The target is a two-component system response regulator from Cyanobacteriota, or possibly one domain of it.

Target sequence: MTKRILIVDDEEDIRDVVRVSIEEFAGWLAMTAASGGEGLQIARTEALDVILMDISMPDMDGFQMCEALKADTQTQNIPVVVLTAKALQGDSDRFAKLDVAGVITKPFNPITVWRQVAEIMDWSV

Starting nanobody (VHH) sequence: QLQLVESGGGLVQAGGSMRLSCAASRNDSISLMGWHRQAPGKQRELVAKIFAKFTLYADSVKGRFTISRDNTKNTVYLQMNSLKVEDTAVYYCAAFLLGGYERYWGQGTQVTVSS

The two are predicted to dock like this:
């Protein structure tokens, strides 16, 4: 079954590489959003199996997007895997409240990151 | 620190061709290379980028420009064919270390297309 993944990252090059790699190597359907606001709109209108989100996006806190997803009955069950530039030790209390499916720390390999997502989600690949 | 050196720019007549080169001082951790351009009074815009075997182009250059990469020389090329006056700009090489979100720019090379 083809997985449907949303990539939320303000860096266009990350979105392009992750999207192309997911489509070409994993065979999944990839959608992208440049901001948390765009990501929320897509999550409310599209069927998604997972959201891969850069939690440190400028102008919008990824924590705020995660909170909005969990507060909305249309999106609250969509699993979220977060990408972070920082170890989450300083944010451990706030992070634990997000109820995310998993964490991928930077640096990561965007060409192969879909394997880490599959491992976190316990998907057969 | 990663350094990028562009070469190959200059003056060319409309309809002509030109090839730009960009040499990177190191090859480790570079996941994506590409070309951007900035015309006078305009914002810098993507022209083309290459990562692994995949290429992406701005719509305005599709079919006319070709990006390629020689990893053994740490060099990326931009072959520009059927040049138009609208292609006149400073062309900047960029390298992006995707996993660390690090971007580096060359100093730019002028391309001038005369009518």
């Amino acid at each position: 079954m083809t997985k449907r993944i949303l990539i939320v990252d303000d860096e266009e090059d990350i979105r392009d590489v992750v999207r192309v790699s997911i489509e070409e190597f994993a065979g999944w359907l990839a959608m992208t959003a440049a901001s948390g606001g765009e990501g929320l709109q897509i999550a409310r209108t599209e069927a998604l199996d997972v959201i891969l989100m850069d939690i440190s996006m400028p102008d919008m806190d990824g924590f705020q997007m995660c909170e909005a997803l969990k507060a909305d009955t249309q999106t609250q069950n969509i699993p979220v895997v977060v990408l972070t530039a920082k170890a989450l030790q300083g944010d451990s209390d706030r992070f634990a409240k997000l109820d995310v499916a998993g964490v991928i720390t930077k640096p990561f390999n965007p060409i192969t990151v879909w394997r880490q997502v599959a491992e976190i989600m316990d998907w057969s690949v | 620190q990663l350094q990028l050196v562009e070469s190959g720019g200059g003056l060319v007549q409309a309809g002509g061709s030109m090839r730009l080169s960009c040499a990177a001082s190191r090859n480790d951790s570079i996941s994506l290379m590409g070309w951007h351009r900035q015309a006078p009074g305009k914002q810098r815009e993507l022209v083309a980028k290459i990562f692994a075997k995949f290429t992406l182009y701005a719509d305005s250059v599709k079919g006319r420009f070709t990006i390629s990469r020689d990893n053994t020389k740490n060099t990326v090329y931009l072959q520009m064919n059927s040049l138009k006056v609208e292609d006149t700009a400073v062309y900047y090489c960029a390298a992006f270390l995707l996993g660390g979100y690090e971007r580096y720019w060359g100093q730019g090379t002028q391309v001038t297309v005369s009518s």

The site combines a helix with neighbouring loops. Target residues E11, E12, D13 and D16 form an acidic cluster, while I14, V17, V20 and F25 make a nonpolar strip along the helix, beside a loop running from K106 to I111. All structures and effects described here come from computation, not experiment. Numbering is sequential along each chain and follows no antibody scheme.

In the starting binder, K49 and R103 pair with the acids, F51 and F54 cover the strip around V20, and F96, L98 and Y101 gather around I14. Each mutant is built on, and compared with, the best design so far, called the working design.

## Mutant 1: three CDR2 swaps

The predicted binding outlook for F51Y/A52L/F54W is positive. Y51 keeps the packing on target V17 and V20 and adds a hydrogen bond to S21. L52 reaches target F25, where alanine only grazed I111, and W54 stays on V20 while trading E24 and F25 for D16. The new hydroxyl and larger nonpolar surfaces plausibly help, though their shares cannot be separated. All three swaps are kept.

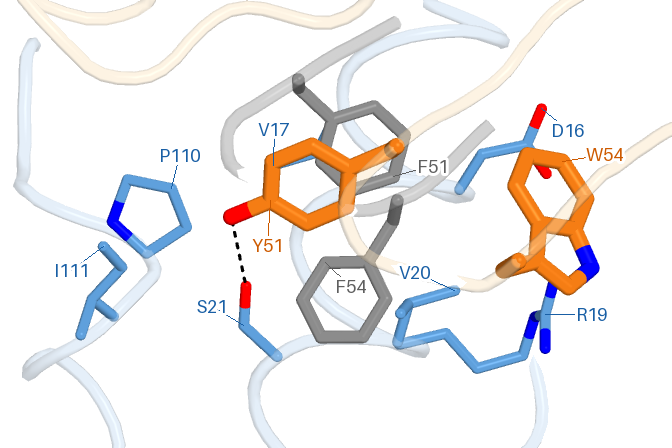
F51Y and F54W near target D16, V17, V20 and S21, with old side chains gray, new ones orange and target residues blue. Dashes in these pictures mark polar contacts in a single prediction; the text counts only contacts that most of the models share.

## Mutant 2: CDR3 positions 100 and 101

With G100D/Y101M, modelled engagement with the target intensifies. Y101 lay against target I14 and K106, whereas M101 meets I14, P107 and F108, perhaps because a flexible chain fits well between helix and loop. G100 only brushed P107, and D100 has no lasting contact. Both swaps enter the working design.

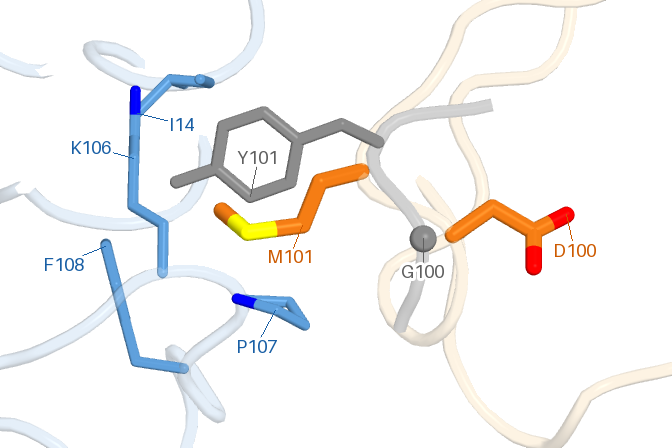
Y101M and G100D with target I14, K106, P107 and F108.

## Mutant 3: CDR2 positions 49 and 54

If K49H/W54R is introduced, binding is predicted to suffer. K49 formed salt bridges with target E12 and D16, but the mostly neutral histidine only packs and hydrogen-bonds with D16. R54 keeps V20 and pairs with E23 and E24, yet loses tryptophan's packing on D16 and R19 and brings its charge close to R19. Lost attraction and new repulsion may outweigh the added bridges, and neither swap is kept.

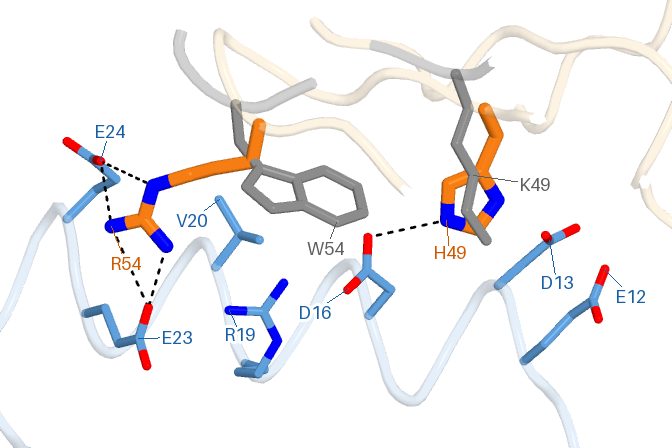
W54R and K49H with target E12, D16, R19, E23 and E24.

## Mutant 4: arginine at 49, histidine at 96

K49R/F96H is expected to make the binder far inferior to the working design. The mutant cannot be placed reliably on the target, so its contacts are unknown. The swaps disturb lysine's bridges to target E12 and D16 and, in CDR3, phenylalanine's packing on D13 and I14. Either could be responsible.

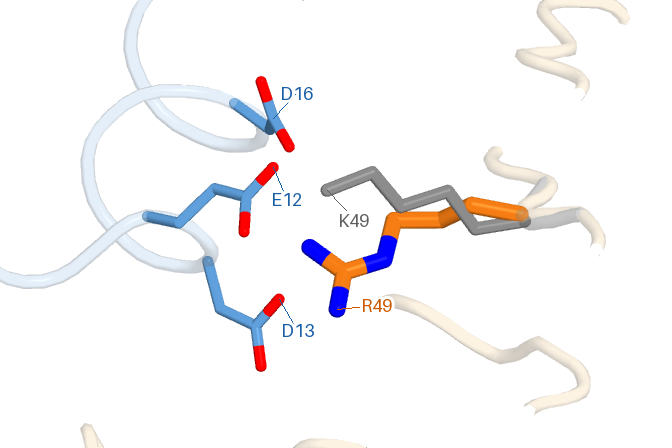
K49R, laid onto the earlier design's pose, near target E12, D13 and D16.

## Mutant 5: arginine at 49, histidine at 51

Under K49R/Y51H, computed affinity moves sharply downward, and no dependable binding orientation emerges. Arginine retains the charge facing target E12 and D16 but differs in reach and shape. Histidine offers less nonpolar surface than the tyrosine that covered V17 and V20, although its actual contacts remain unresolved.

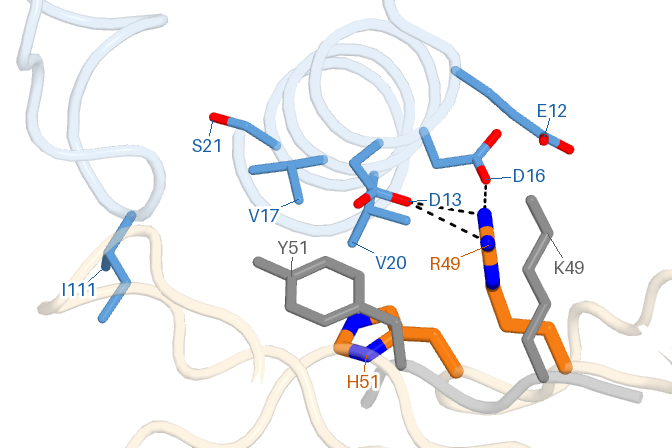
K49R and Y51H with target E12, D16, V17, V20 and S21.

## Mutant 6: asparagine at 49, methionine at 51

Setting K49N/Y51M against the working design gives the latter a large predicted advantage. Again the model settles on no clear complex. On chemical grounds, asparagine cannot form lysine's salt bridges to target E12 and D16, and methionine has no hydroxyl to offer S21.

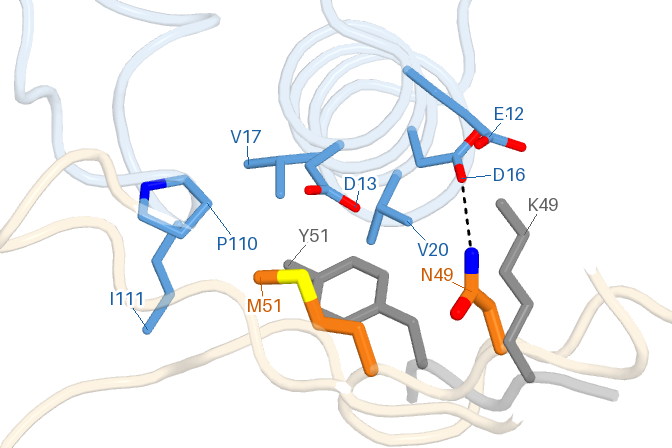
Y51M and K49N with target E12, D16, V17 and V20.

## Mutant 7: arginine at 49, tryptophan at 96

The computed binding outlook for K49R/F96W is strongly negative, with a placement too uncertain to yield contacts. Tryptophan may be too bulky where F96 meets target D13 and I14. However, all three mutants containing K49R fare badly, which casts suspicion on the arginine without isolating it.

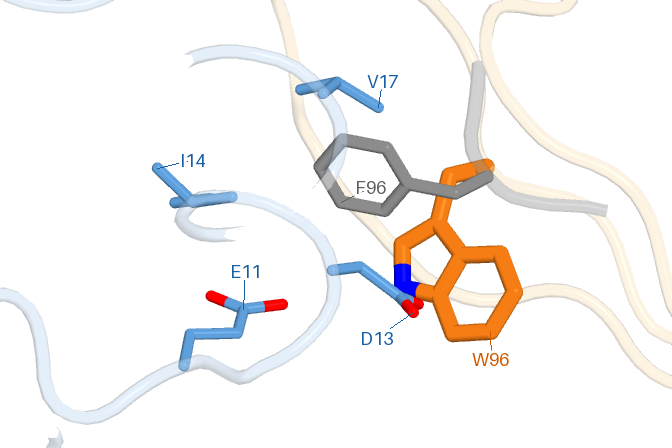
F96W, superimposed on the earlier design's pose, near target E11, D13, I14 and V17.

## Mutant 8: two isoleucines in CDR2

With Y51I/L52I, predicted engagement with the target fades. I51 still touches target V17 and V20 but cannot hydrogen-bond to S21, and I52 keeps F25 while losing E24. Elsewhere, binder I30, L32 and M101 each lose packing, suggesting that the disturbance spreads beyond CDR2. Y51 and L52 stay.

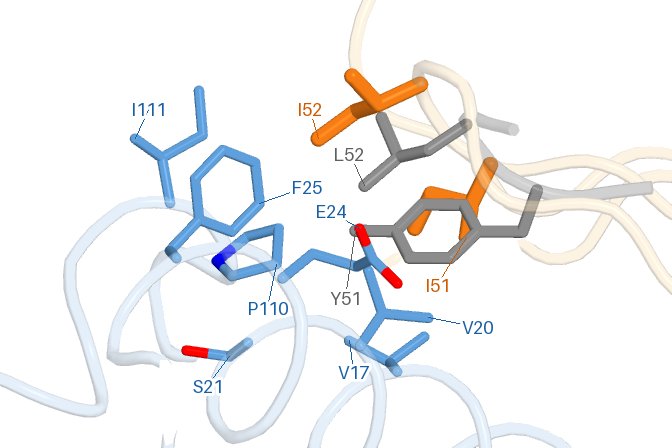
Y51I and L52I with target V17, V20, S21, E24 and F25.

## Mutant 9: a swap in each CDR

If L32W/L52K/G99E is introduced, the computed verdict is severe impairment, with no trustworthy model of the complex. L32 rested on target V17 and L52 on E24 and F25, while G99 skimmed P107. Crowding by tryptophan or a charge beside F25 could be costly, but no contacts are available to test either idea.

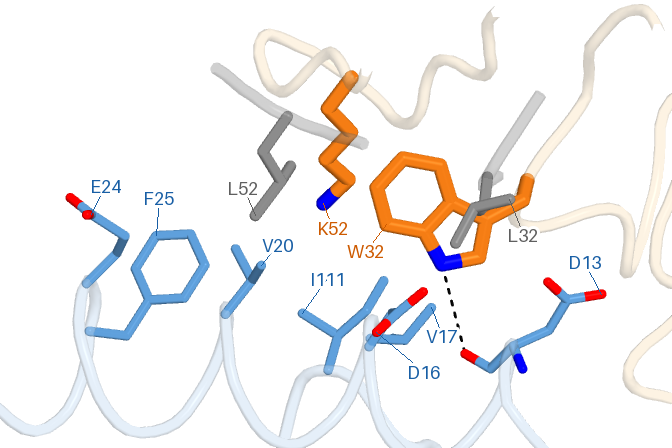
L32W and L52K with target V17, V20, E24 and F25.

## Mutant 10: positions 32 and 51

L32F/Y51L is predicted to leave the binder much weaker than the working design, and its position on the target is unresolved. Both original side chains touch target V17, so the swaps reshape one patch from two sides while removing the hydroxyl that bonds to S21. That combination may spoil the fit to the helix.

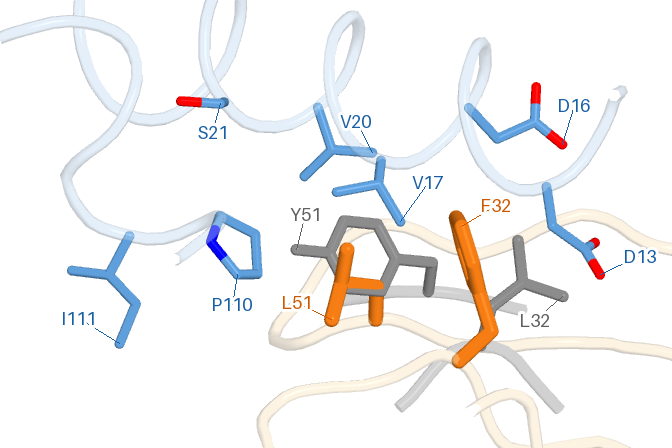
Y51L and L32F with target D16, V17, V20 and S21.

## Mutant 11: positions 51, 96 and 103

Under Y51L/F96L/R103K, modelled affinity falls steeply. L51 holds target V17 and V20 without the bond to S21, and L96 keeps D13 but no longer reaches I14. K103, in CDR3, bridges to D13 as arginine did. The lost contacts therefore point toward the two ring replacements as the likelier cause.

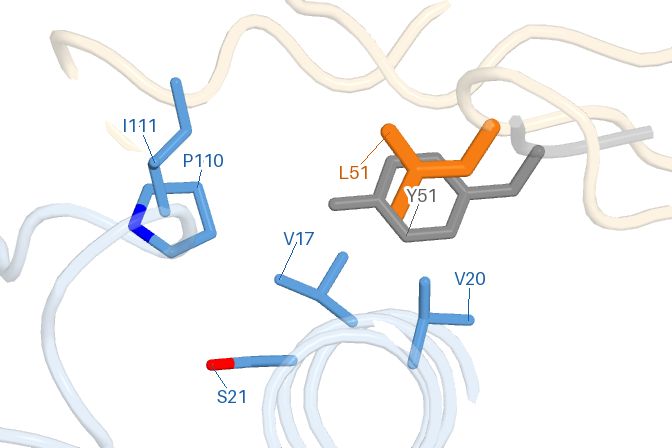
Y51L with target V17, V20, S21, P110 and I111.

## Mutant 12: positions 30 and 101

I30V/M101N against the working design is a predicted tie. In CDR1, V30 preserves the contact with target I111. N101 gives up methionine's packing on P107 and F108 and hardly meets I14, but binder L98 picks up I14 and F108, which may compensate. The working design is unchanged.

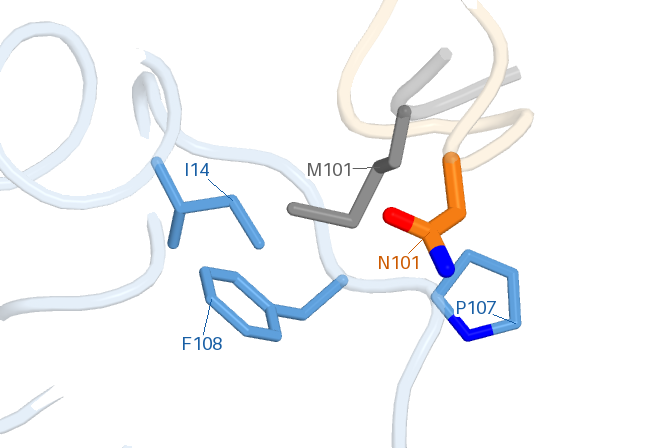
M101N with target I14, P107 and F108.

## Mutant 13: positions 30 and 96

For I30V/F96Y, the modelled binding outlook is negative. V30 again touches target I111, while Y96 retains D13 and I14 and adds a hydrogen bond to E11. These contacts do not explain the decline. Since I30V also appears in the preceding tie, tyrosine is the likelier cause, perhaps through the cost of taking its hydroxyl out of water.

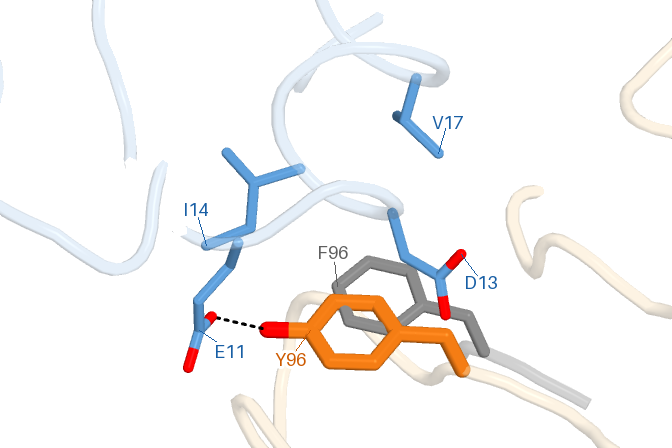
F96Y with target E11, D13, I14 and V17.

## Mutant 14: CDR3 positions 98 and 99

With L98I/G99D, engagement is predicted to strengthen. I98 keeps target P110 and exchanges V17 for I111, while binder L32 gains packing on D16. D99 finds no stable partner where glycine lightly touched P107. The contacts give no clear reason for the gain, though CDR3 may sit better against the target loop. Both swaps are carried forward.

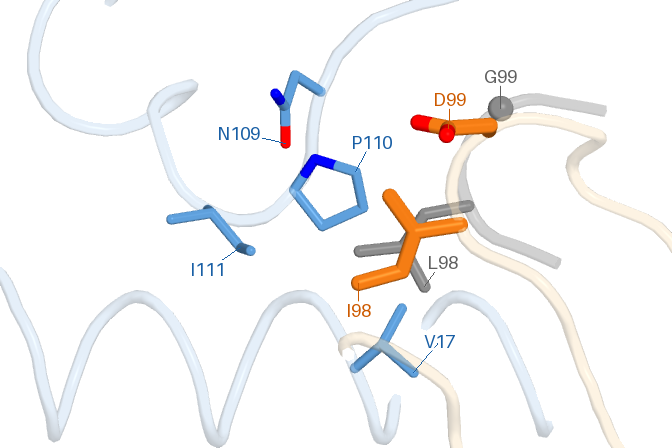
L98I and G99D with target V17, N109, P110 and I111.

## Mutant 15: positions 54 and 96

If W54K/F96H is introduced, the expected result is a large loss of binding. K54 retains target V20 but lets go of D16 and R19. H96 packs and hydrogen-bonds with D13, yet loses phenylalanine's contacts with I14 and V17. New polar links, including a bridge from binder K49 to D13, apparently cannot repay the lost packing, and both swaps are dropped.

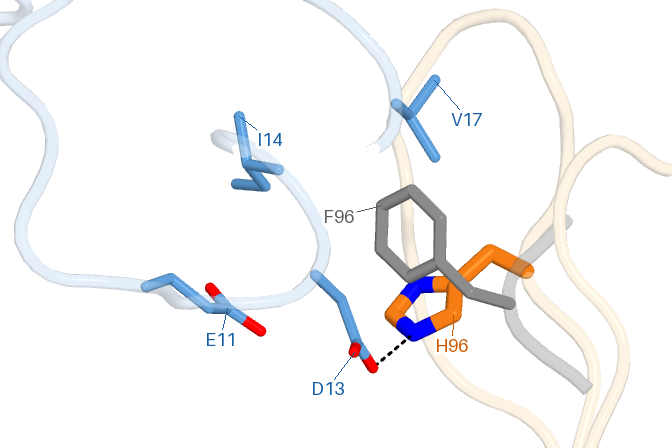
F96H with target E11, D13, I14 and V17.

## Mutant 16: CDR3 positions 98 and 103

I98F/R103K is predicted to make the binder superior to the working design. Where isoleucine touched target P110 and I111, F98 spans I14, V17, F108 and P110, plausibly filling the nonpolar space between helix and loop. K103 maintains the salt bridge to D13, and binder K49 gains one there too. Both swaps are adopted.

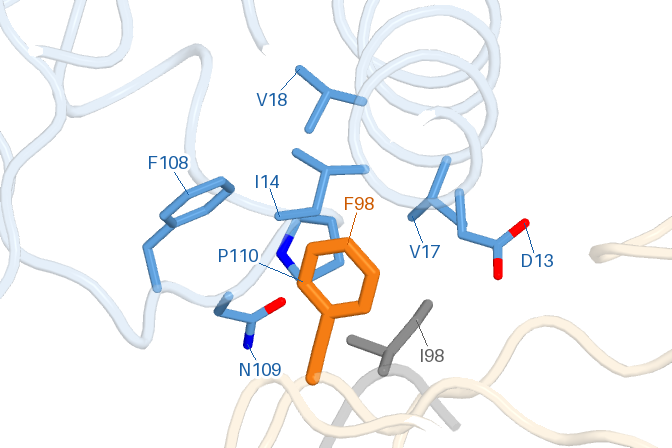
I98F with target I14, V17, F108 and P110.

## Mutant 17: three leucines

Under S31L/Y51L/M101L, predicted affinity moves downward. Position 31 in CDR1 makes no persistent contact before or after. L51 keeps target V17 and V20 but forfeits the bond to S21, and L101 keeps I14 and K106 but misses P107 and F108. Either loss could account for the result, and the working design stands.

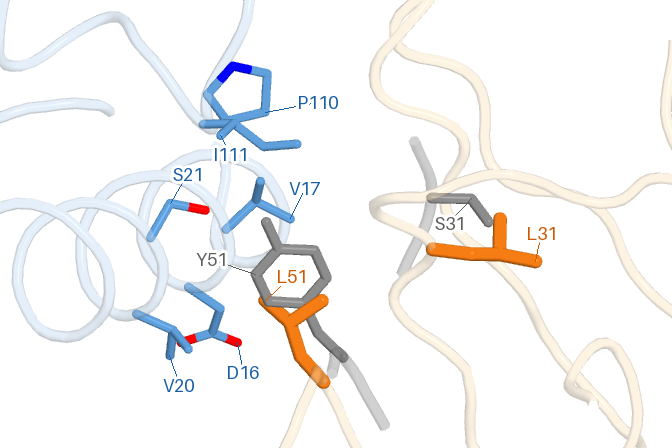
Y51L and S31L with target D16, V17, V20 and S21.

## Mutant 18: CDR3 positions 101 and 103

Comparing M101I/K103R with the working design, the computed advantage goes to the working design. I101 touches only target I14, leaving K106, P107 and F108, possibly because its branched chain lacks methionine's reach. R103 bridges to E11 as well as D13, but the pair is still a net loss.

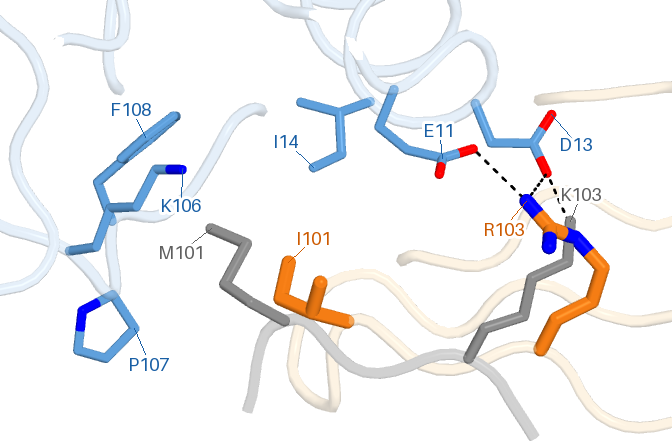
M101I and K103R with target E11, D13, I14, K106, P107 and F108.

## Mutant 19: CDR2 positions 51 and 54

The predicted binding outlook for Y51L/W54F is strongly negative. L51 keeps target V17 but loses V20 and S21. F54 stays on V20 and turns from D16 toward E24 and F25, as in the starting design. Binder F98 also loses I14 and F108, suggesting that these CDR2 rings help to seat the whole binder. Neither swap is kept.

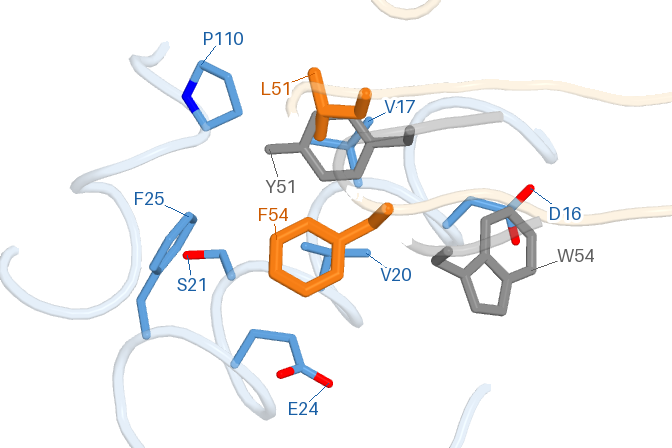
Y51L and W54F with target D16, V17, V20, S21, E24 and F25.

## What the target asks of a binder

The best design is mutant 16, which carries F51Y/A52L/F54W/L98F/G99D/G100D/Y101M/R103K relative to the start and is predicted to bind far better, with a confidently modelled interface.

Final sequence: QLQLVESGGGLVQAGGSMRLSCAASRNDSISLMGWHRQAPGKQRELVAKIYLKWTLYADSVKGRFTISRDNTKNTVYLQMNSLKVEDTAVYYCAAFLFDDMEKYWGQGTQVTVSS

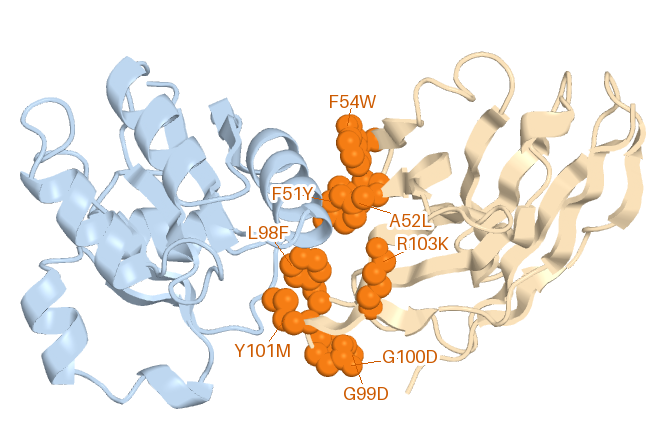
The final complex, with the target pale blue, the binder pale orange and side chains that differ from the start as orange spheres.

Every mutant combines swaps, so preferences at single positions are inferences. Facing the target's acids, the predictions favor lysine at binder position 49, bridging to E12, D13 and D16, and a positive side chain at 103 for D13. Along the helix they favor binder Y51, which covers V17 and V20 while bonding to S21, together with L32 on V17, L52 on F25, W54 on D16 and V20, and F96 on E11, D13 and I14. Between helix and loop they favor a phenyl ring at 98 and flexible methionine at 101, although asparagine there ties in one combination. Binder I30 adds nonpolar cover on P110 and I111, while D99 and D100 are accommodated without lasting contacts.

The predictions argue against replacing K49, even with arginine, removing the phenol at 51, enlarging L32, or putting a positive charge at 54. They also disfavor every tested combination that replaces F96. On this surface, an added hydrogen bond or salt bridge does not appear to make up for lost packing on the helix and its neighbouring loop.